Substitutions in a minibinder against 2-C-methyl-D-erythritol 4-phosphate cytidylyltransferase

The target is bacterial 2-C-methyl-D-erythritol 4-phosphate cytidylyltransferase.

Target sequence: MTTVAIIPAAGSGKRMQGGLSKQYLPVDGKMILLHTLSVFELSPDIDEIVLVAPEEDIPMIRQMIVEHRGMSKVRHVMAGGKQRQDSVRNGLAAVENQADIVLIHDAVRPFISENLIRLTVQEAEKHGAVAVGMPVKDTIKRVDPGGWIVETLNRQVLWMTQTPQAFKRSVIQEAYRRADEDQFYGTDDASLVERMGFRVKMIAASYANIKITTPEDLLMAEFLIKKHKVHNR

Starting binder sequence: MKKLKLRFTKKQLKFFKPYFKRFRYYFKYGDFTSKDVEEFLTLLFRKLFKQQGQSEEDFPKFLKKYKKEILRFFRKLIRYLFRR

Modelled complex:
């Protein structure tokens, strides 16, 4: 069984404003992107990595990969698109027909565990499509355009979604093909699979699997890396 | 700076509030121990110490000298912020 990880790192964030893109910011002296890539490189459940980056950054990224000897699973560095979905579509073009499972993971989620990667791959093989997340703990209200509360949702069946999300190759390829044909943009990869009527299994992740998007996240990330070093196994 | 008076000033609350707002689930429902929370708050306090014009090299000595007051401040801060 062959599993290919796609790491979209070409997001349309603040590329033109105020300095480095978030995936290149250091945590414990190492770029966030390298922390994430290291987890997937070391995983026995991942065979290949397709990294998707801004076209202008590709020479620097290739040099970085050469300097980090042991990134042998990074087989492709693809140019990104305008949106995350375009970048993942470009990454999917590099996935070969012998790949059984495609796993998609945010470049700025470096605290993904090997155990969750393994479980996600296993559940995707079993069910065809898997997402990870955590149960909602806050009361969630549906509010109309006039600002009136319409409904209090049953939070026992509500989840906050994360990555990784994993799929049988044919399932995610067809989902992306249909989305492109329809010019449809979803909020995540699982949503493209859902709109085909294909069931997506949700499994529990961790609150530690944070997406680094704010300055507050950087300080938490420094803390989490120190905690991981103490518990290194 | 002579004796540090740790109170809920507007400036101190404004400094800590974004971190608690961002990570409340992690602190409340995650696998953090009370020691883990204390260690993270110490990192935040070190950042605040630096912002107030203190040398970072003085922080370990300052922390040791005022440990009781700092821990009391953390307990009050946690109680205040998680009541919301």
């Amino acid at each position: 069984m062959t599993t290919v990880a796609i790491i979209p790192a070409a997001g349309s964030g603040k590329r033109m404003q105020g300095g480095l893109s978030k995936q290149y910011l250091p945590v414990d002296g190492k770029m966030i992107l390298l922390h994430t890539l290291s987890v997937f490189e070391l995983s026995p459940d991942i065979d290949e990595i397709v990294l998707v980056a801004p076209e202008e950054d590709i020479p620097m990224i290739r040099q970085m990969i050469v300097e980090h000897r042991g990134m042998s699973k990074v087989r492709h560095v693809m140019a990104g698109g305008k949106q995350r979905q375009d970048s993942v579509r470009n990454g999917l073009a590099a996935v070969e027909n012998q790949a059984d499972i495609v796993l998609i993971h945010d470049a700025v989620r470096p605290f993904i565990s090997e155990n969750l990667i393994r479980l996600t791959v296993q559940e995707a093989e079993k069910h065809g499509a898997v997402a990870v997340g955590m149960p909602v703990k806050d009361t969630i209200k549906r509010v109309d355009p006039g600002g009136w509360i319409v409904e209090t949702l049953n939070r026992q069946v509500l989840w906050m979604t994360q990555t990784p999300q994993a799929f049988k190759r044919s399932v995610i390829q067809e989902a992306y093909r249909r989305a492109d044909e329809d010019q449809f943009y979803g909020t995540d990869d699982a949503s493209l699979v859902e709109r085909m009527g294909f069931r997506v299994k949700m499994i529990a992740a961790s609150y530690a699997n944070i997406k680094i998007t704010t300055p507050e996240d950087l300080l938490m990330a420094e803390f989490l890396i120190k905690k991981h070093k103490v518990h290194n196994r | 700076m002579k004796k540090l008076k740790l109170r809920f000033t507007k400036k101190q609350l404004k400094f800590f509030k974004p971190y608690f707002k961002r990570f409340r689930y992690y602190f409340k429902y995650g696998d953090f121990t009370s020691k883990d929370v204390e260690e993270f708050l110490t990192l935040l306090f070190r950042k605040l110490f630096k912002q107030q014009g203190q040398s970072e090299e003085d922080f370990p000595k300052f922390l040791k000298k005022y440990k009781k007051e700092i821990l009391r401040f953390f307990r009050k801060l946690i109680r205040y912020l998680f009541r919301r």

Every structure and every change in binding described here comes from calculation, and none has been measured.

1. What does Y25K, in the binder's first helix, do to binding? Prediction: It is strongly disfavored by the calculation relative to the reference, the best design so far, which here is the starting binder. Y25 lies against target K137, D138, M160 and Y207 and hydrogen-bonds to the side chain and backbone of D138. With lysine, the binder cannot be placed reliably, perhaps because a positive charge sits poorly beside target K137. Y25 stays.

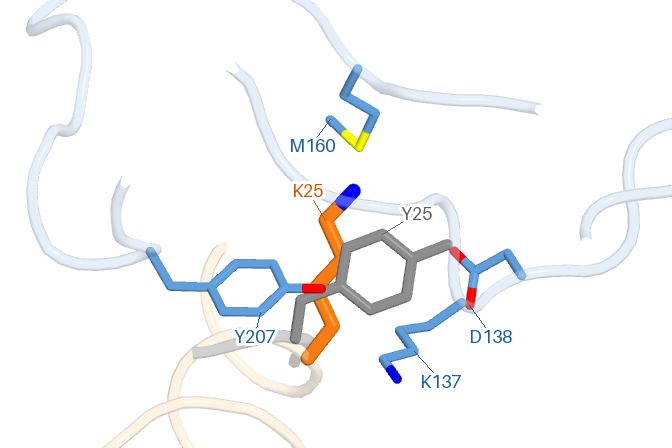
Y25K, with the old side chain in gray, the new one in orange, and target K137, D138, M160 and Y207 in blue. These views use one predicted model apiece and draw its polar contacts as dashes; some don't hold up in repeat predictions, and the text doesn't count them.

2. How does F40L, in the second helix, compare with the reference? Prediction: The variant is a poorer predicted binder and is set aside. Leucine still meets target L219, M220 and F223, but probably fills this hydrophobic patch less completely than the ring does. Elsewhere, binder F23 loses its packing against target E216, and binder Y25 its packing against target D138.

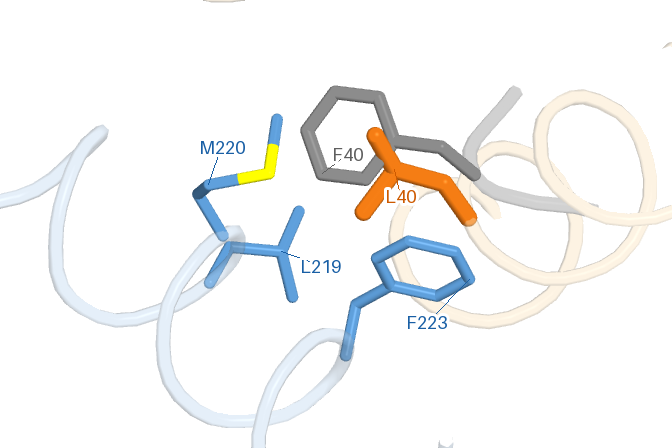
F40L beside target L219, M220 and F223.

3. What follows from F32L, in the loop between those helices? Prediction: Predicted affinity increases, and this variant becomes the reference. F32 rests against target M220, L224 and K227, whereas leucine only grazes L224. The contacts do not explain why less packing helps.

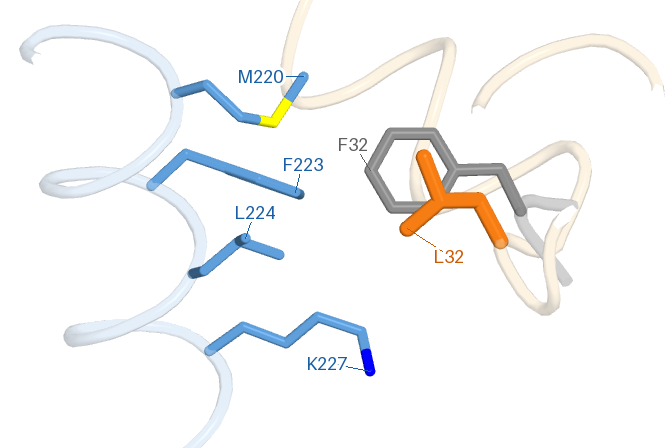
F32L with target M220, F223, L224 and K227.

4. How does the binder fare with D36N in its second helix? Prediction: Predicted affinity decreases sharply, so D36 is retained. The aspartate lies against target K227 and forms a salt bridge with it. Asparagine is similar in size but neutral, and the variant has no dependable binding pose, which suggests that the charge matters.

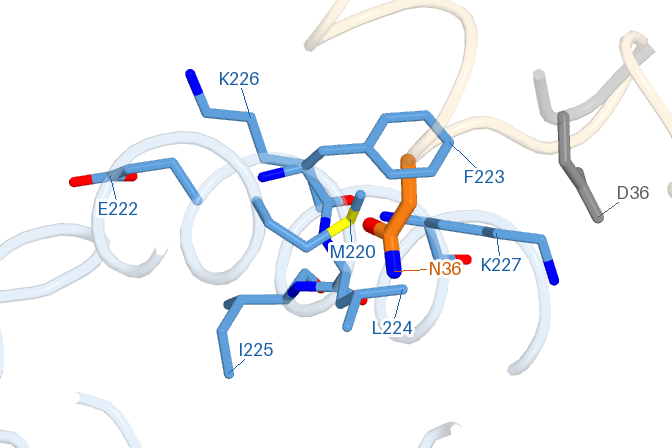
D36N overlaid on the reference pose, near target M220, F223, L224 and K227.

5. What is the effect of Y26I in the first helix? Prediction: Predicted affinity is essentially unchanged, and the reference stands. Tyrosine contacts target Y207, A208 and L224, while isoleucine keeps Y207 and A208 and trades L224 for I210. Binder L32 gains contact with target F223, and binder P18 leaves target E216. An aromatic ring seems dispensable here.

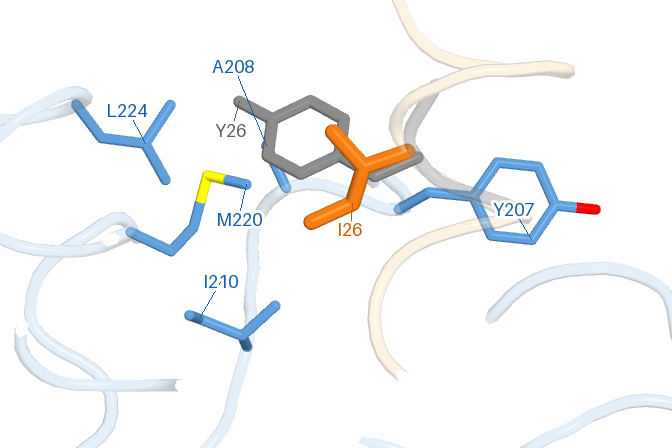
Y26I among target Y207, A208, I210, M220 and L224.

6. F23Y adds a hydroxyl group in the first helix. What happens? Prediction: The substitution is disfavored by the calculation and is dropped. F23 sits against target I210, E216, D217 and M220. Tyrosine gives up E216 and gains a hydrogen bond to D217, while binder Y26 picks up target M220 and F223, and binder L43 target E222. Burying the hydroxyl may cost more than these additions repay.

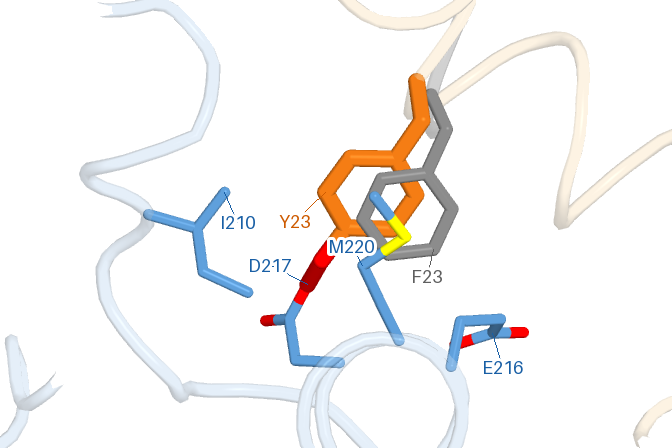
F23Y beside target I210, E216, D217 and M220.

7. How does D36Y, in the second helix, compare? Prediction: This is a much poorer predicted binder, and D36 again stays. Tyrosine cannot form the salt bridge to target K227, and the model finds no convincing placement for the binder. Since a small and a large neutral residue fare alike, loss of the negative charge is the likeliest shared cause.

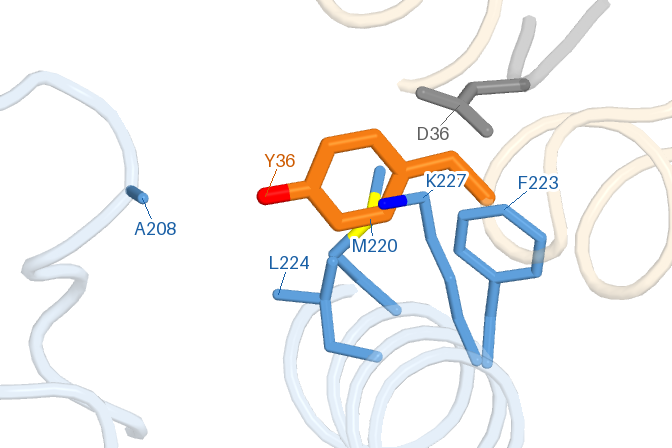
D36Y overlaid on the reference pose, with target A208, M220, F223, L224 and K227.

8. What does Y25N do in the first helix? Prediction: It is favored by the calculation and joins F32L in the reference. Asparagine keeps contact with target K137 and Y207 and a hydrogen bond to D138, but lacks tyrosine's packing against D138 and M160 and its bond to the D138 backbone. Binder Y26 also gains target M220. Taken with step 1, this suggests that the site suits a neutral hydrogen-bonding group and does not need a ring.

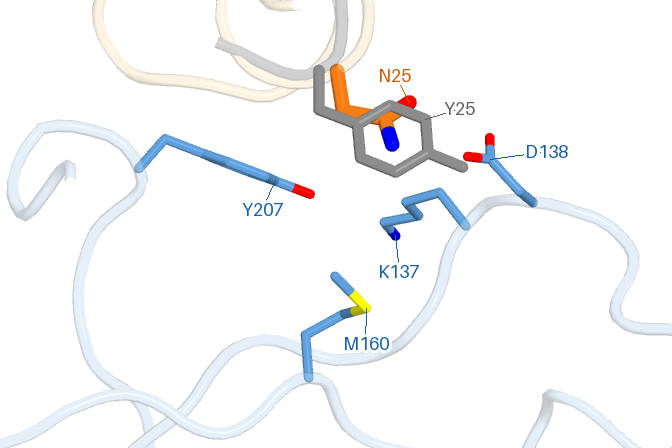
Y25N with target K137, D138, M160 and Y207.

9. With N25 and L32 in the binder, how does F40L in the second helix fare? Prediction: Predicted affinity decreases greatly, and F40 is kept. This time leucine reaches target M220 and F223 but misses L219. The hydrogen bond from binder N25 to target D138 disappears, as does the contact of binder Y26 with target I210, although binder R22 gains packing and a hydrogen bond with target T214. Both tests of this substitution point to a need for the larger ring.

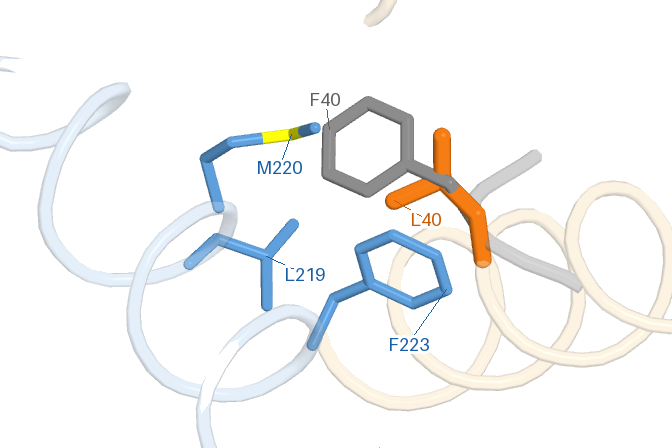
F40L near target L219, M220 and F223.

10. What comes of E39V in the second helix? Prediction: The calculation strongly disfavors it, leaving the reference as it is. E39 only brushes target F223, while valine lies against F223 and K226. Binder R22 adds contacts with target T214 and D217, and binder Y26 exchanges target I210 for F223, but binder N25 loses its hydrogen bond to target D138. Removing a negative charge near target K226 and K227 may be costly, though E39 shows no salt bridge.

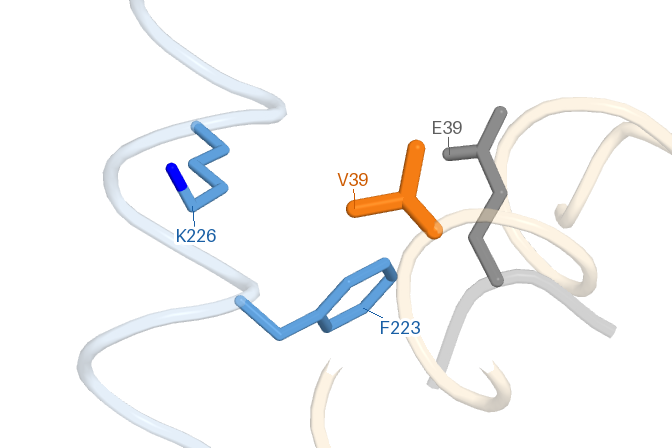
E39V beside target F223 and K226.

11. How does K47R, further along the second helix, affect binding? Prediction: The calculation rates the variant about equal to the reference, so K47 remains. Lysine has no consistent contact with the target, whereas arginine reaches target L219. The charge is conserved, and the added contact appears to be worth little.

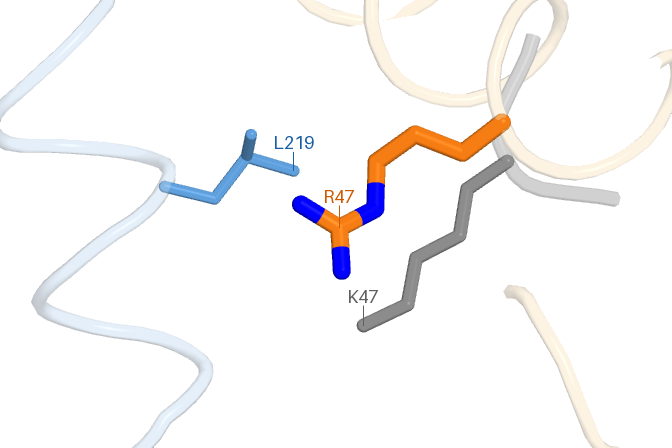
K47R with target L219.

12. What happens with E39H in the second helix? Prediction: The result is a far poorer predicted binder, which is not carried forward. Like valine, histidine replaces a light touch on target F223 with packing against F223 and K226. Binder R22 again gains target T214 and D217, target I210 meets binder F23 instead of Y26, and binder N25 loses its bond to target D138. The similar outcome with such different side chains supports a role for the glutamate's charge.

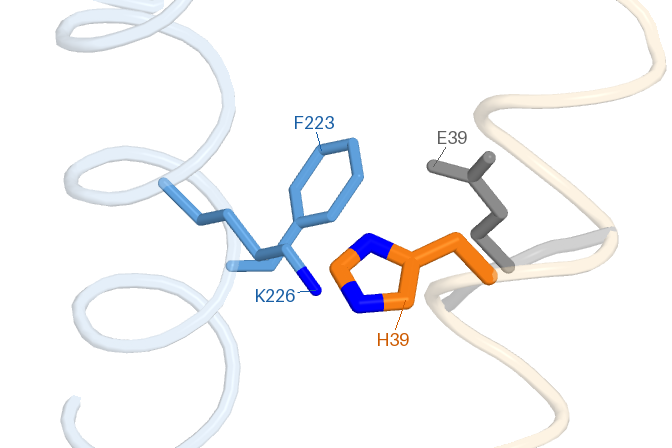
E39H next to target F223 and K226.

13. What is the effect of L32Y in the loop? Prediction: Predicted affinity decreases steeply, and L32 stays. Leucine now skims target F223 and K227, while tyrosine finds no lasting partner. Binder R22 gains target D217, and binder Y26 and E39 gain target F223. However, binder N25 loses its hydrogen bond to target D138, and binder Y26 and F40 lose target I210 and L219, respectively. Together with step 3, this suggests that a bulky ring in the loop disturbs how the helices sit.

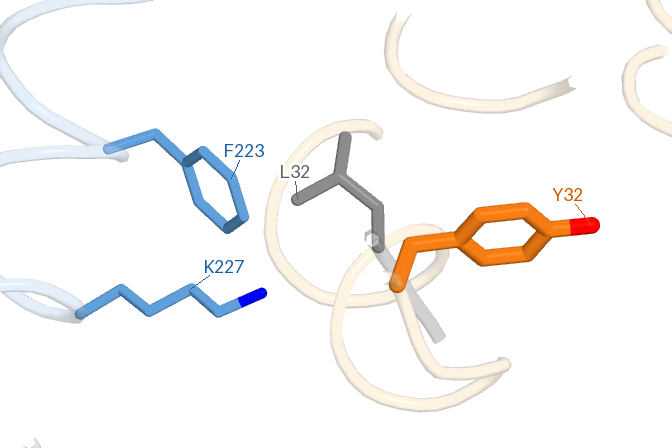
L32Y near target F223 and K227.

14. How does L44V, in the second helix, compare with the reference? Prediction: The variant is a better predicted binder and becomes the new reference. Valine contacts target L219 as leucine does, and binder L43 and K47 now join it there, while binder Y26 gives up target I210 and L224. The shorter side chain may let the helix settle more closely around target L219.

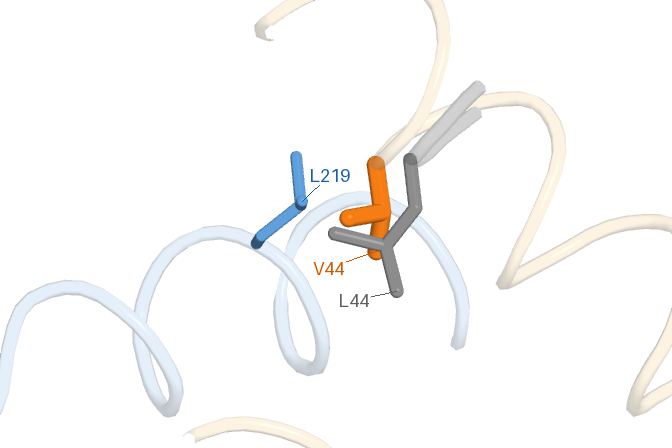
L44V beside target L219.

15. With V44 in the binder, what does K47R do in the same helix? Prediction: Predicted affinity holds about level, and the substitution is not adopted. Lysine already lies against target L219, and arginine does the same. As in step 11, either long, positive side chain seems to serve.

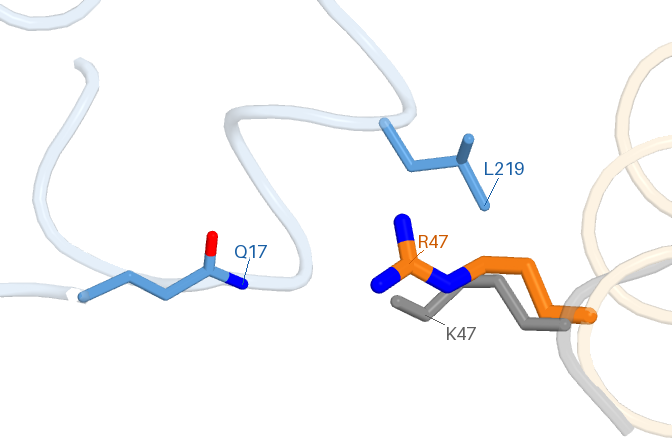
K47R with target Q17 and L219.

The best design overall carries Y25N/F32L/L44V. It is a far better predicted binder than the starting design, and its interface is modelled with confidence.

Final binder sequence: MKKLKLRFTKKQLKFFKPYFKRFRNYFKYGDLTSKDVEEFLTLVFRKLFKQQGQSEEDFPKFLKKYKKEILRFFRKLIRYLFRR

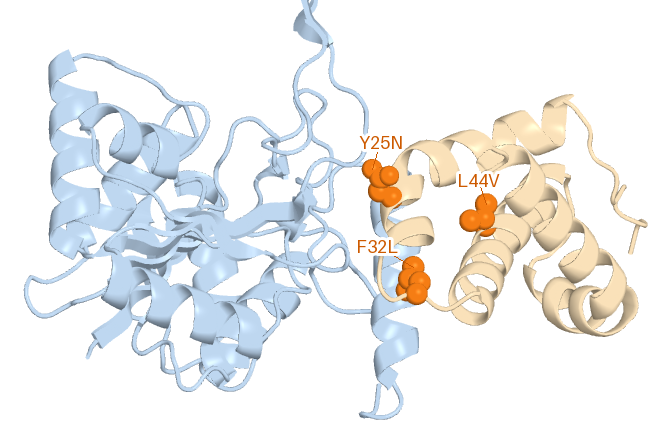
The whole final complex, with the target in pale blue, the binder in pale orange, and the Y25N/F32L/L44V side chains as orange spheres.

The predictions favor a binder that covers the hydrophobic helical face formed by target L219, M220 and F223, using binder Y19, F23, Y26, F27, F40, L43 and V44. Within this group they prefer phenylalanine to tyrosine at 23, phenylalanine to leucine at 40, and valine to leucine at 44. Isoleucine is tolerated at binder position 26, as is arginine at 47.

Around that core, the favored design pairs binder D36 with target K227, and binder R22 with target D217 and T213, though R22 itself is never varied. The predictions favor acidic residues at binder positions 36 and 39, a small neutral hydrogen-bond donor at 25 facing target D138, and leucine in the loop at 32. They argue against lysine at 25, an aromatic ring at 32, and giving up either acidic residue, even when the replacement packs more extensively against the target.